Student: The target is a Nitrosopumilus output domain-containing protein from Archaeoglobales: MIEYSSPRDLVITAVKNAIKKTDPTLLKILEVHLESREGKGLDMAYENPEKFVDSMRDLFGEYSGRFFELLLIQEVKELVGFKEQPNSLKEAIEILKTYVL

The starting nanobody, numbered sequentially along its chain, is: DVQLVESGGGLVQPGGSLRLSCAASGRPISTLASGWFRQAPGKEREFVVAISRDGRTKDAVSLEGRFTISRDNAKNTVYLQINSLRPEDTAVYYCASEEVRGGLIVLGENKFDYWGQGTLVTVSS

Computed backbone of the complex, before any changes:
Amino acid sequence: MIEYSSPRDLVITAVKNAIKKTDPTLLKILEVHLESREGKGLDMAYENPEKFVDSMRDLFGEYSGRFFELLLIQEVKELVGFKEQPNSLKEAIEILKTYVL
Amino acid sequence: DVQLVESGGGLVQPGGSLRLSCAASGRPISTLASGWFRQAPGKEREFVVAISRDGRTKDAVSLEGRFTISRDNAKNTVYLQINSLRPEDTAVYYCASEEVRGGLIVLGENKFDYWGQGTLVTVSS
């Protein structure tokens, strides 16, 4: 059973899960990139999903960044259990907020 | 483990009210988050309302506040009060509960561990 203190923690878990499905060594690279460029951590995926996706495209390229975004959307969907099919991380976060108490 | 048994369904007139009960056994309901789902004929099961261990509640926005959840820990029972009944509220109503170990409760249907068999509510048209 996965325990979350907040929706923010849920989304951080989703990011880690998505990275591990592609290449776990990229997690540290992503963390360094976000810190150096934005002064932010993985929680940026929850706090500002559009900028997080932009950062992913800057770091990994357009195709890989989009692939990662799609994996992340699926991870959020699986952790929350919603049925909607959002097309962006921003939309996925908006849906997530309607599924938490 | 945990068993949930709904009761209180039946035939009601539009504009009426109904209270459903969900009797729990196996564990204190106070250790669980609980909620109600419903499935209308030909439709997917949908979230109605939930209550956390500490008594915070959330309802589906589309239901316009007509559905209220409550809990009686001494009777180990969760209730659903349905007001201003409409024909579209005709559905099988399910009680469900999930184990919660943090402050966040996730309301996706597949996150609920325990389910009742359901009770039918029919609102005449």

Tutor: The complexes and binding outcomes we discuss are all computed predictions, not measurements.

Student: Does L104R+G108S+E109D, in the binder's CDR3, loosen its hold on the target?

Tutor: Yes, the predicted hold is far weaker, with no reliable pose. Originally, L104 lies against target Y4, S6, P7, L10 and V100, G108 makes a backbone hydrogen bond with target V80, and E109 forms a salt bridge with target K83. Arginine probably suits that largely hydrophobic patch poorly, but the three substitutions can't be separated.

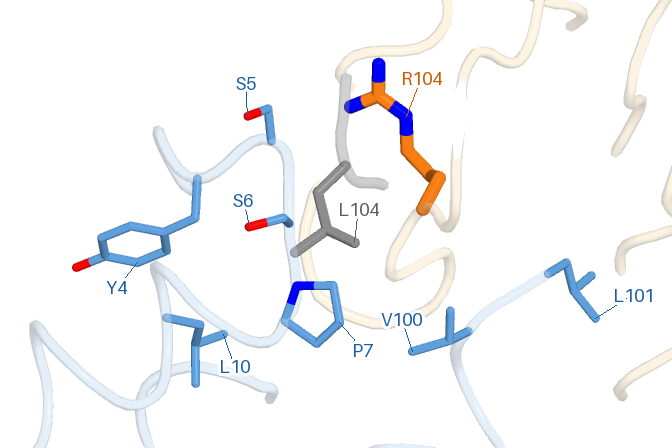
Binder substitution L104R near target Y4, P7, L10 and V100, with the old side chain gray, the new one orange and target residues blue. Here and below, any dashes link polar atoms that lie close in one sampled model; a bond that most other predictions lack is treated as absent in the text.

Student: Should I expect G108D alone to boost binding?

Tutor: No, expect a steep decline, as the model finds no convincing complex. Glycine lets the loop bond to the backbone of target V80. Aspartate may be hard to accommodate there because it brings a charge close to nonpolar surface.

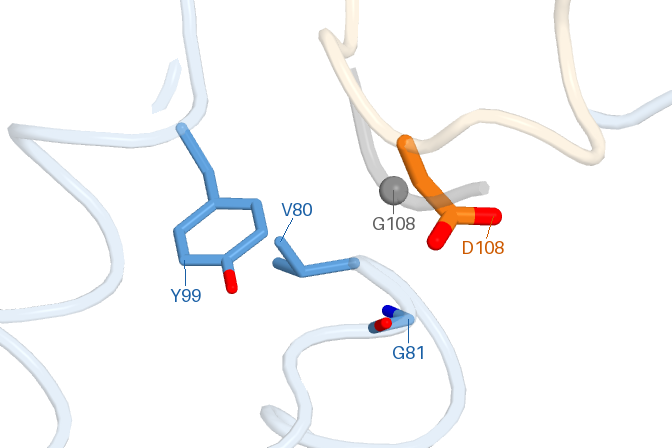
Binder G108D beside target V80, G81 and Y99.

Student: What is the expected effect of E99D+G103D+G108L?

Tutor: Essentially none is predicted. Binder position 99 has no lasting contact either way, while D103 keeps the backbone bond to target Y4 and adds contact with S5. L108 trades its backbone bond for packing against target V80, G81 and Y99, and the salt bridge from binder E109 disappears. Gains and losses may cancel, and the starting design remains the running best.

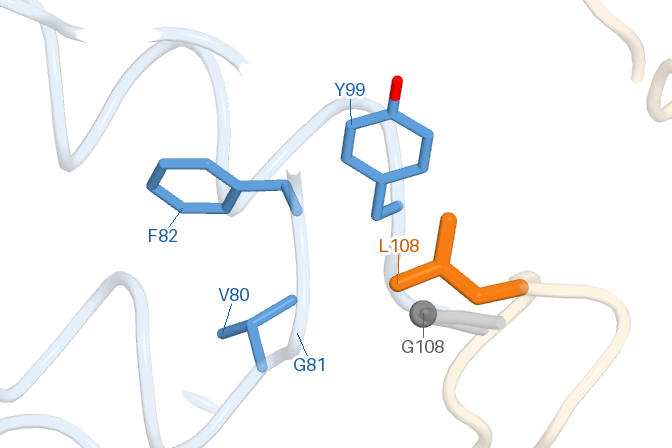
Binder G108L with target V80, G81, F82 and Y99.

Student: Does N110L weaken the hold?

Tutor: No, the modelled hold is about the same, so it isn't kept. The CDR3 asparagine only grazes target E78, V80 and G81, whereas leucine rests on G81 and bonds to its backbone. Binder R101 and I105 lose some packing, perhaps offsetting that gain.

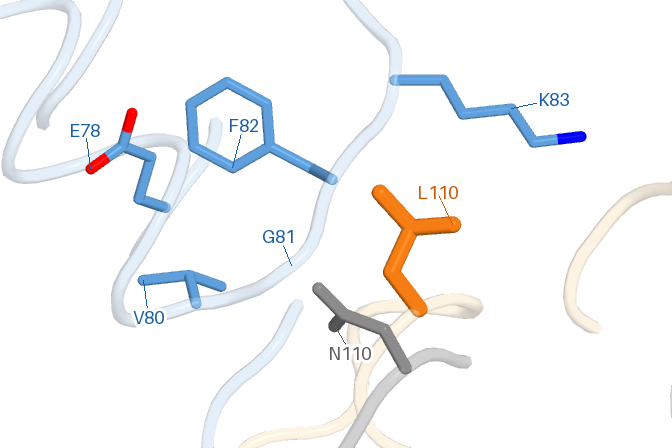
Binder N110L near target E78, V80 and G81.

Student: Is A50G+R101D likely to improve binding?

Tutor: No, a decline is predicted. CDR2 position 50 hardly reaches target L101 in either form. Binder R101 lies against target M1 and E3, but aspartate only brushes E3. Repulsion between the acids is plausible, though the glycine could also contribute.

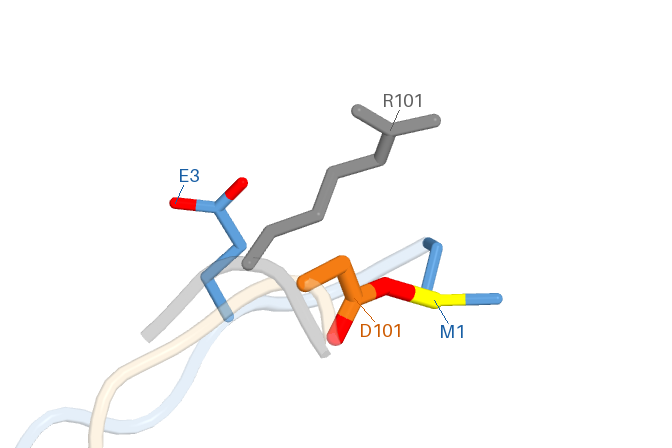
Binder R101D next to target M1 and E3.

Student: In short, what should K58Y+G102V+V106Y do?

Tutor: It is expected to diminish binding greatly, leaving no dependable pose. Binder K58, in CDR2, donates hydrogen bonds to the backbone of target K97 and V100, which tyrosine would struggle to reproduce. The candidate also adds bulk at binder G102, near target E3 and Y4, and at V106, against target V80, so the cause is uncertain.

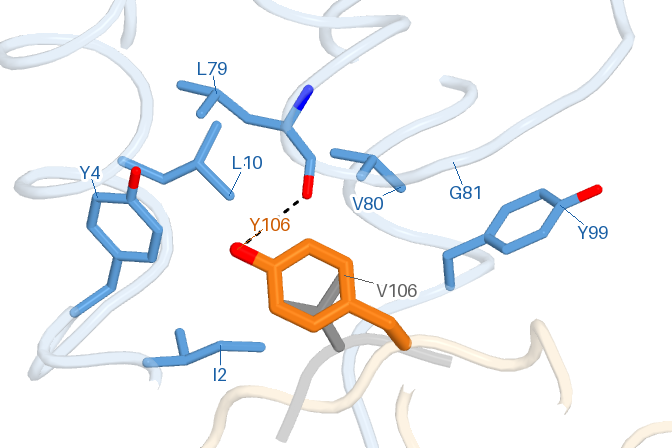
Binder V106Y among target Y4, L10, L79, V80 and Y99.

Student: Does E98Q reduce the binder's grip?

Tutor: No, the predicted grip becomes firmer, and this is the new running best. Neither glutamate nor glutamine at this CDR3 position touches the target consistently, so contacts don't explain the gain. Removing the charge might help the loop settle.

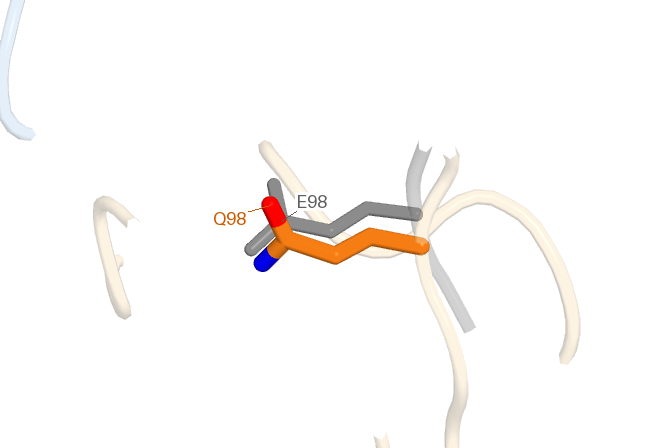
Binder E98Q, with no target residue close enough to be drawn.

Student: Should I expect a boost from adding L104Y+V106R+K111A?

Tutor: No, expect a large drop, with no trustworthy pose. Binder L104 and V106 sit on largely nonpolar surface, while K111 only skims target E78, L79 and V80. A bulky ring at 104 or a charge at 106 could disrupt that packing, though neither is isolated here.

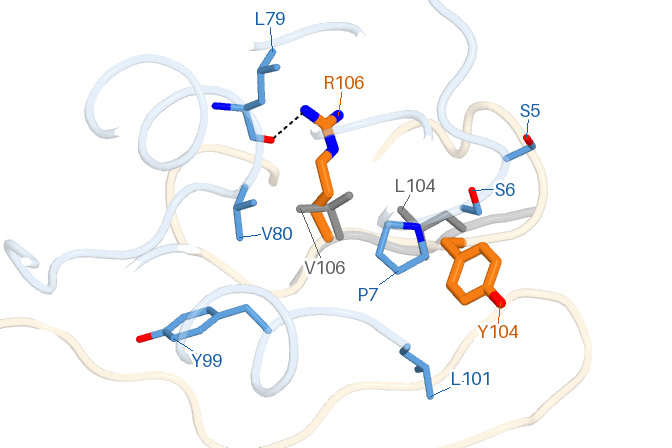
Binder L104Y+V106R near target S6, P7, L79, V80 and Y99.

Student: What is the forecast for G103R+G108A?

Tutor: It is expected to enhance binding, and both substitutions join E98Q in the running best. A108 gives up glycine's backbone bond to target V80 but nestles against G81 and Y99, where a methyl group may be a good fit. R103 touches the target only lightly, without glycine's bond to Y4 in this model. Elsewhere, binder R56 gains a hydrogen bond to the backbone of target L101, and binder E109 loses its salt bridge. The credit belongs to the pair.

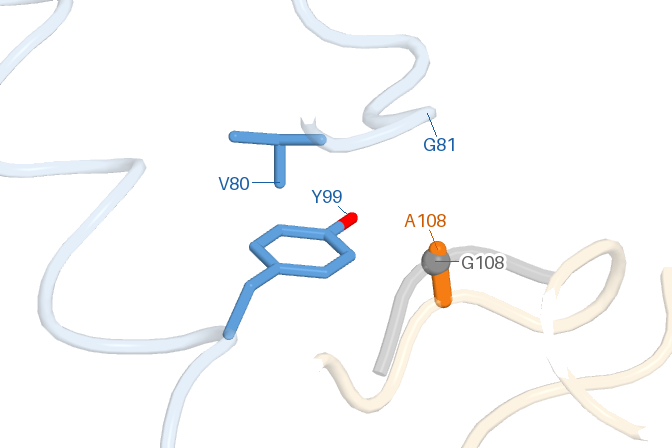
Binder G108A beside target V80, G81 and Y99.

Student: Does S52M+L104I+A108N weaken the hold?

Tutor: Yes, the computed hold is much weaker. M52, in CDR2, contacts target L101 as serine does, and N108 adds a hydrogen bond to target G81. However, I104 lacks leucine's backbone bond to target Y4, and binder R56 and K111 lose their bonds to target L101 and L79. Isoleucine's branching near the backbone may shift the loop, though any of the three could be responsible.

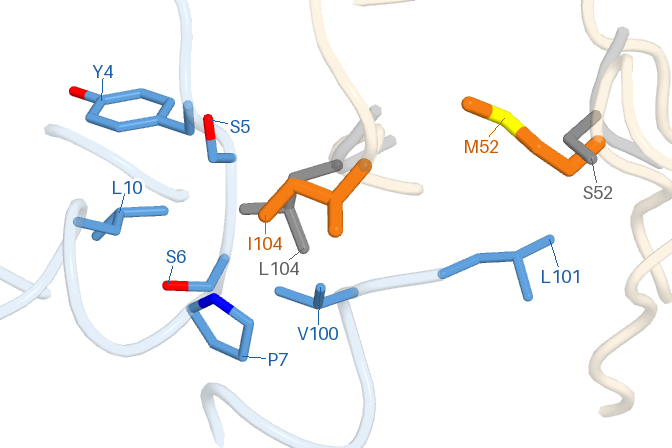
Binder L104I+S52M with target Y4, P7, V100 and L101.

Student: Should G102T+R103F+A108V strengthen binding?

Tutor: No, a sharp decline is predicted. T102 gains packing on target E3 and Y4 and a hydrogen bond to Y4, F103 stays as peripheral as arginine, and V108 extends alanine's contacts to target V80. The contacts don't account for the loss, although branched residues at 102 and 108 might strain the loop.

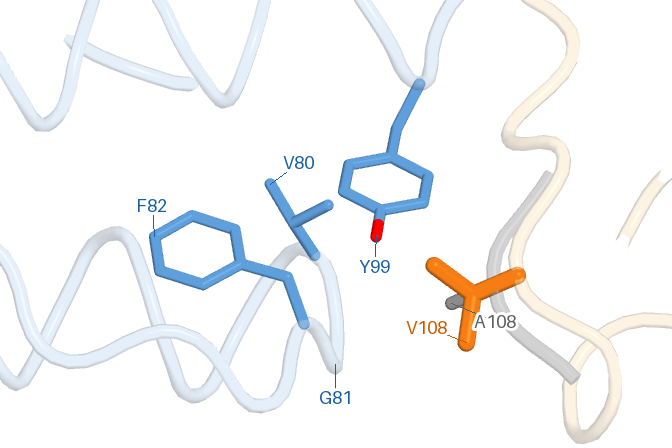
Binder A108V near target V80, G81, F82 and Y99.

Student: What effect is expected from L104F alone?

Tutor: It is expected to diminish binding. Phenylalanine still meets target Y4, S6, P7 and V100, but leucine's backbone bond to Y4 is gone. I infer that hydrophobicity isn't enough here: the side chain also needs a shape that lets the backbones pair.

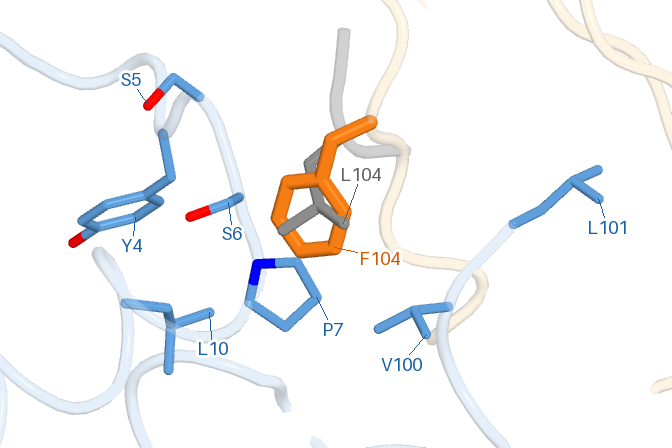
Binder L104F against target Y4, S6, P7 and V100.

Student: Does R101F loosen the hold?

Tutor: No, the predicted hold is essentially unaffected, and the running best stands. Both side chains lean on target M1, which suggests that this contact doesn't need a positive charge.

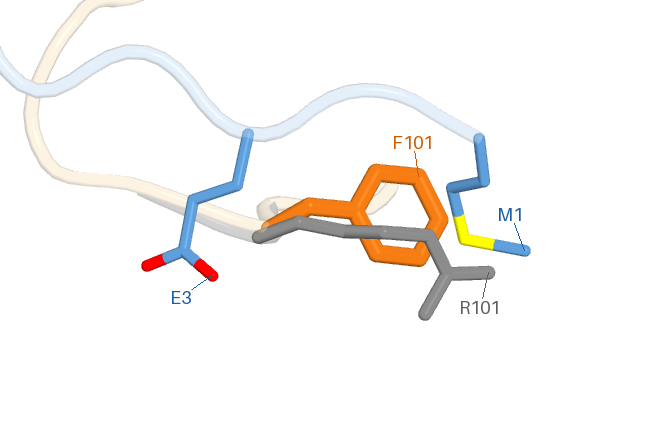
Binder R101F beside target M1 and E3.

Student: Can I expect R101Y+G102Y to boost binding?

Tutor: No, expect a decline. Binder Y101 loses the contact with target M1, and Y102 presses on target E3 and S5, where glycine has little contact. Binder L104 also loses its backbone bond to target Y4, so the added rings may push the two chains out of alignment.

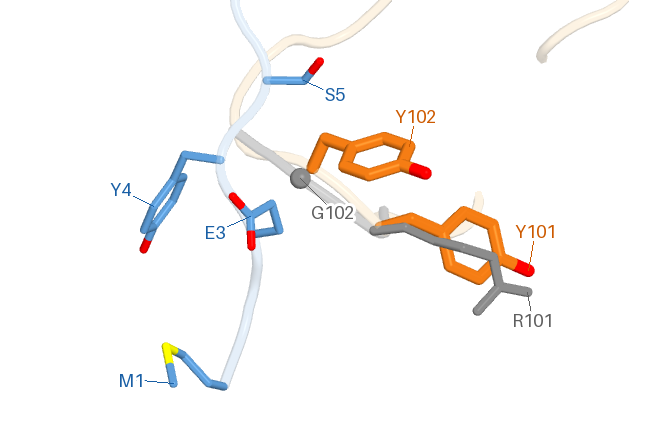
Binder R101Y+G102Y with target M1, E3, Y4 and S5.

Student: Briefly, what should I105V+V106L+E109P do?

Tutor: It is expected to enhance binding, and all three enter the running best. V105 keeps the backbone bond to target L101 and now packs against it too. L106 exchanges valine's contact with target V80 for light touches on L10, L79, Y99 and V100. Position 109 has no persistent contact before or after, though proline might stiffen the loop. No substitution can be credited individually.

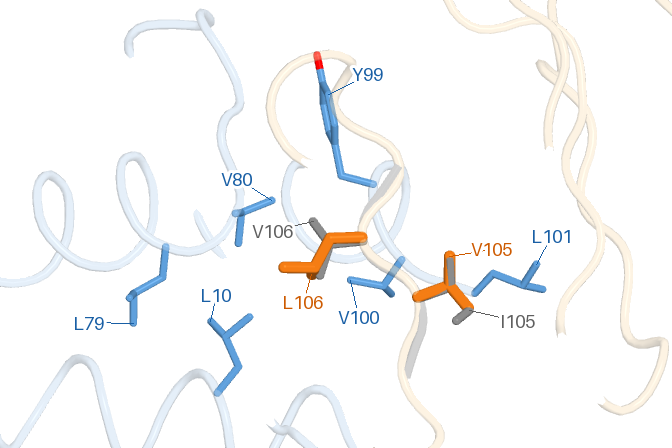
Binder I105V+V106L near target L10, L79, Y99, V100 and L101.

Student: Does R56G+G102V+V105T reduce the hold?

Tutor: Yes, the modelled hold is reduced. Glycine forfeits R56's hydrogen bond and most of its contact with target L101, while T105 preserves valine's contacts. V102 moves against target E3, Y4 and S5. Binder R103, which bonds to the backbone of target Y4 in the running best, loses that bond, as does L104. Crowding at 102 and the missing arginine are both plausible causes.

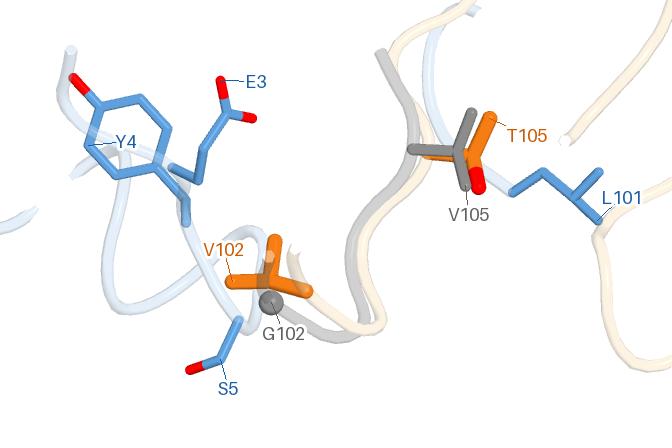
Binder G102V+V105T beside target E3, Y4, S5 and L101.

Student: Should I expect a gain from L104M+L106Y+K111G?

Tutor: No, a large loss is predicted. M104 retains target S6, P7 and V100 but lets go of Y4 and L10. Y106 reaches target I2, Y4 and L10 and hydrogen-bonds to Y4, yet binder 103 and 104 no longer pair with that residue's backbone. G111 also drops lysine's hydrogen bond to target L79. The new contacts apparently can't replace the old ones.

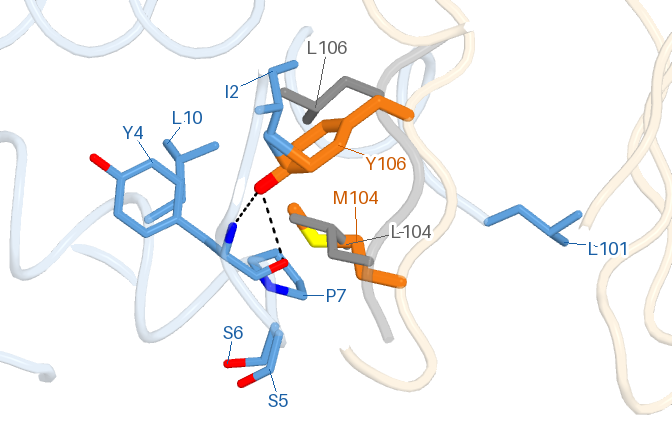
Binder L104M+L106Y among target I2, Y4, P7 and L10.

Student: What is the expected effect of R101T?

Tutor: It is expected to leave binding about the same, so arginine stays. Threonine keeps the contact with target M1 and loses that with E3, which therefore seems dispensable.

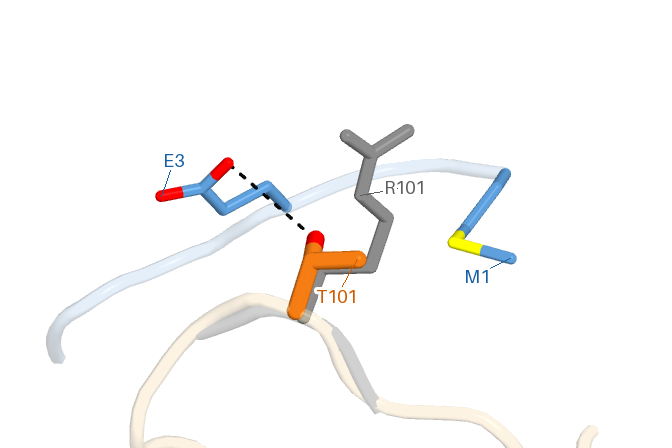
Binder R101T next to target M1 and E3.

Student: Which design comes out best overall?

Tutor: The one carrying E98Q+G103R+I105V+V106L+G108A+E109P, which has a confidently modelled interface and is predicted to bind far better than the start: DVQLVESGGGLVQPGGSLRLSCAASGRPISTLASGWFRQAPGKEREFVVAISRDGRTKDAVSLEGRFTISRDNAKNTVYLQINSLRPEDTAVYYCASQEVRGRLVLLAPNKFDYWGQGTLVTVSS

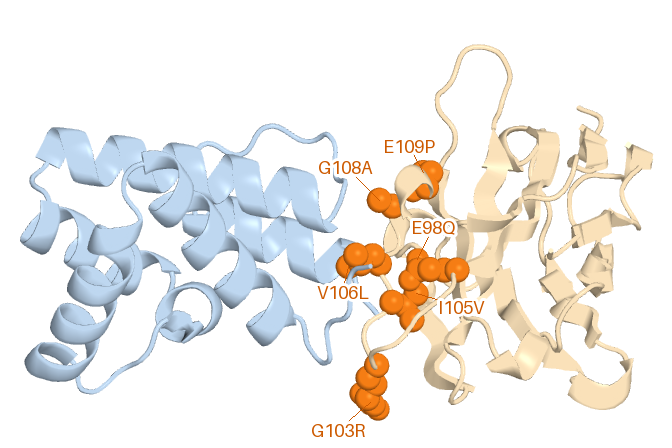
The whole final complex, with the target pale blue, the binder pale orange and side chains that differ from the start as orange spheres.

Student: What does this target want from a binder?

Tutor: The predictions favor a CDR3 that pairs its backbone with both ends of the target chain: binder 103 and 104 with target Y4, 105 with target L101, and 107 with target Y99. Leucine suits 104, against target Y4, S6, P7, L10 and V100. The best design also has aliphatic residues at 105 to 107, a small alanine at 108 and neutral glutamine at 98. Binder R56, K58 and K111 supply hydrogen bonds to the target's backbone, whereas the salt bridge from 109 appears unnecessary.

Binder position 101 tolerates arginine, phenylalanine or threonine, each touching target M1. The predictions argue against phenylalanine at 104, aspartate at 108 and changes that break the pairing of 104 with target Y4. Candidates that enlarge G102 or put tyrosine or arginine at 106 also fare worse, although those substitutions always come with others.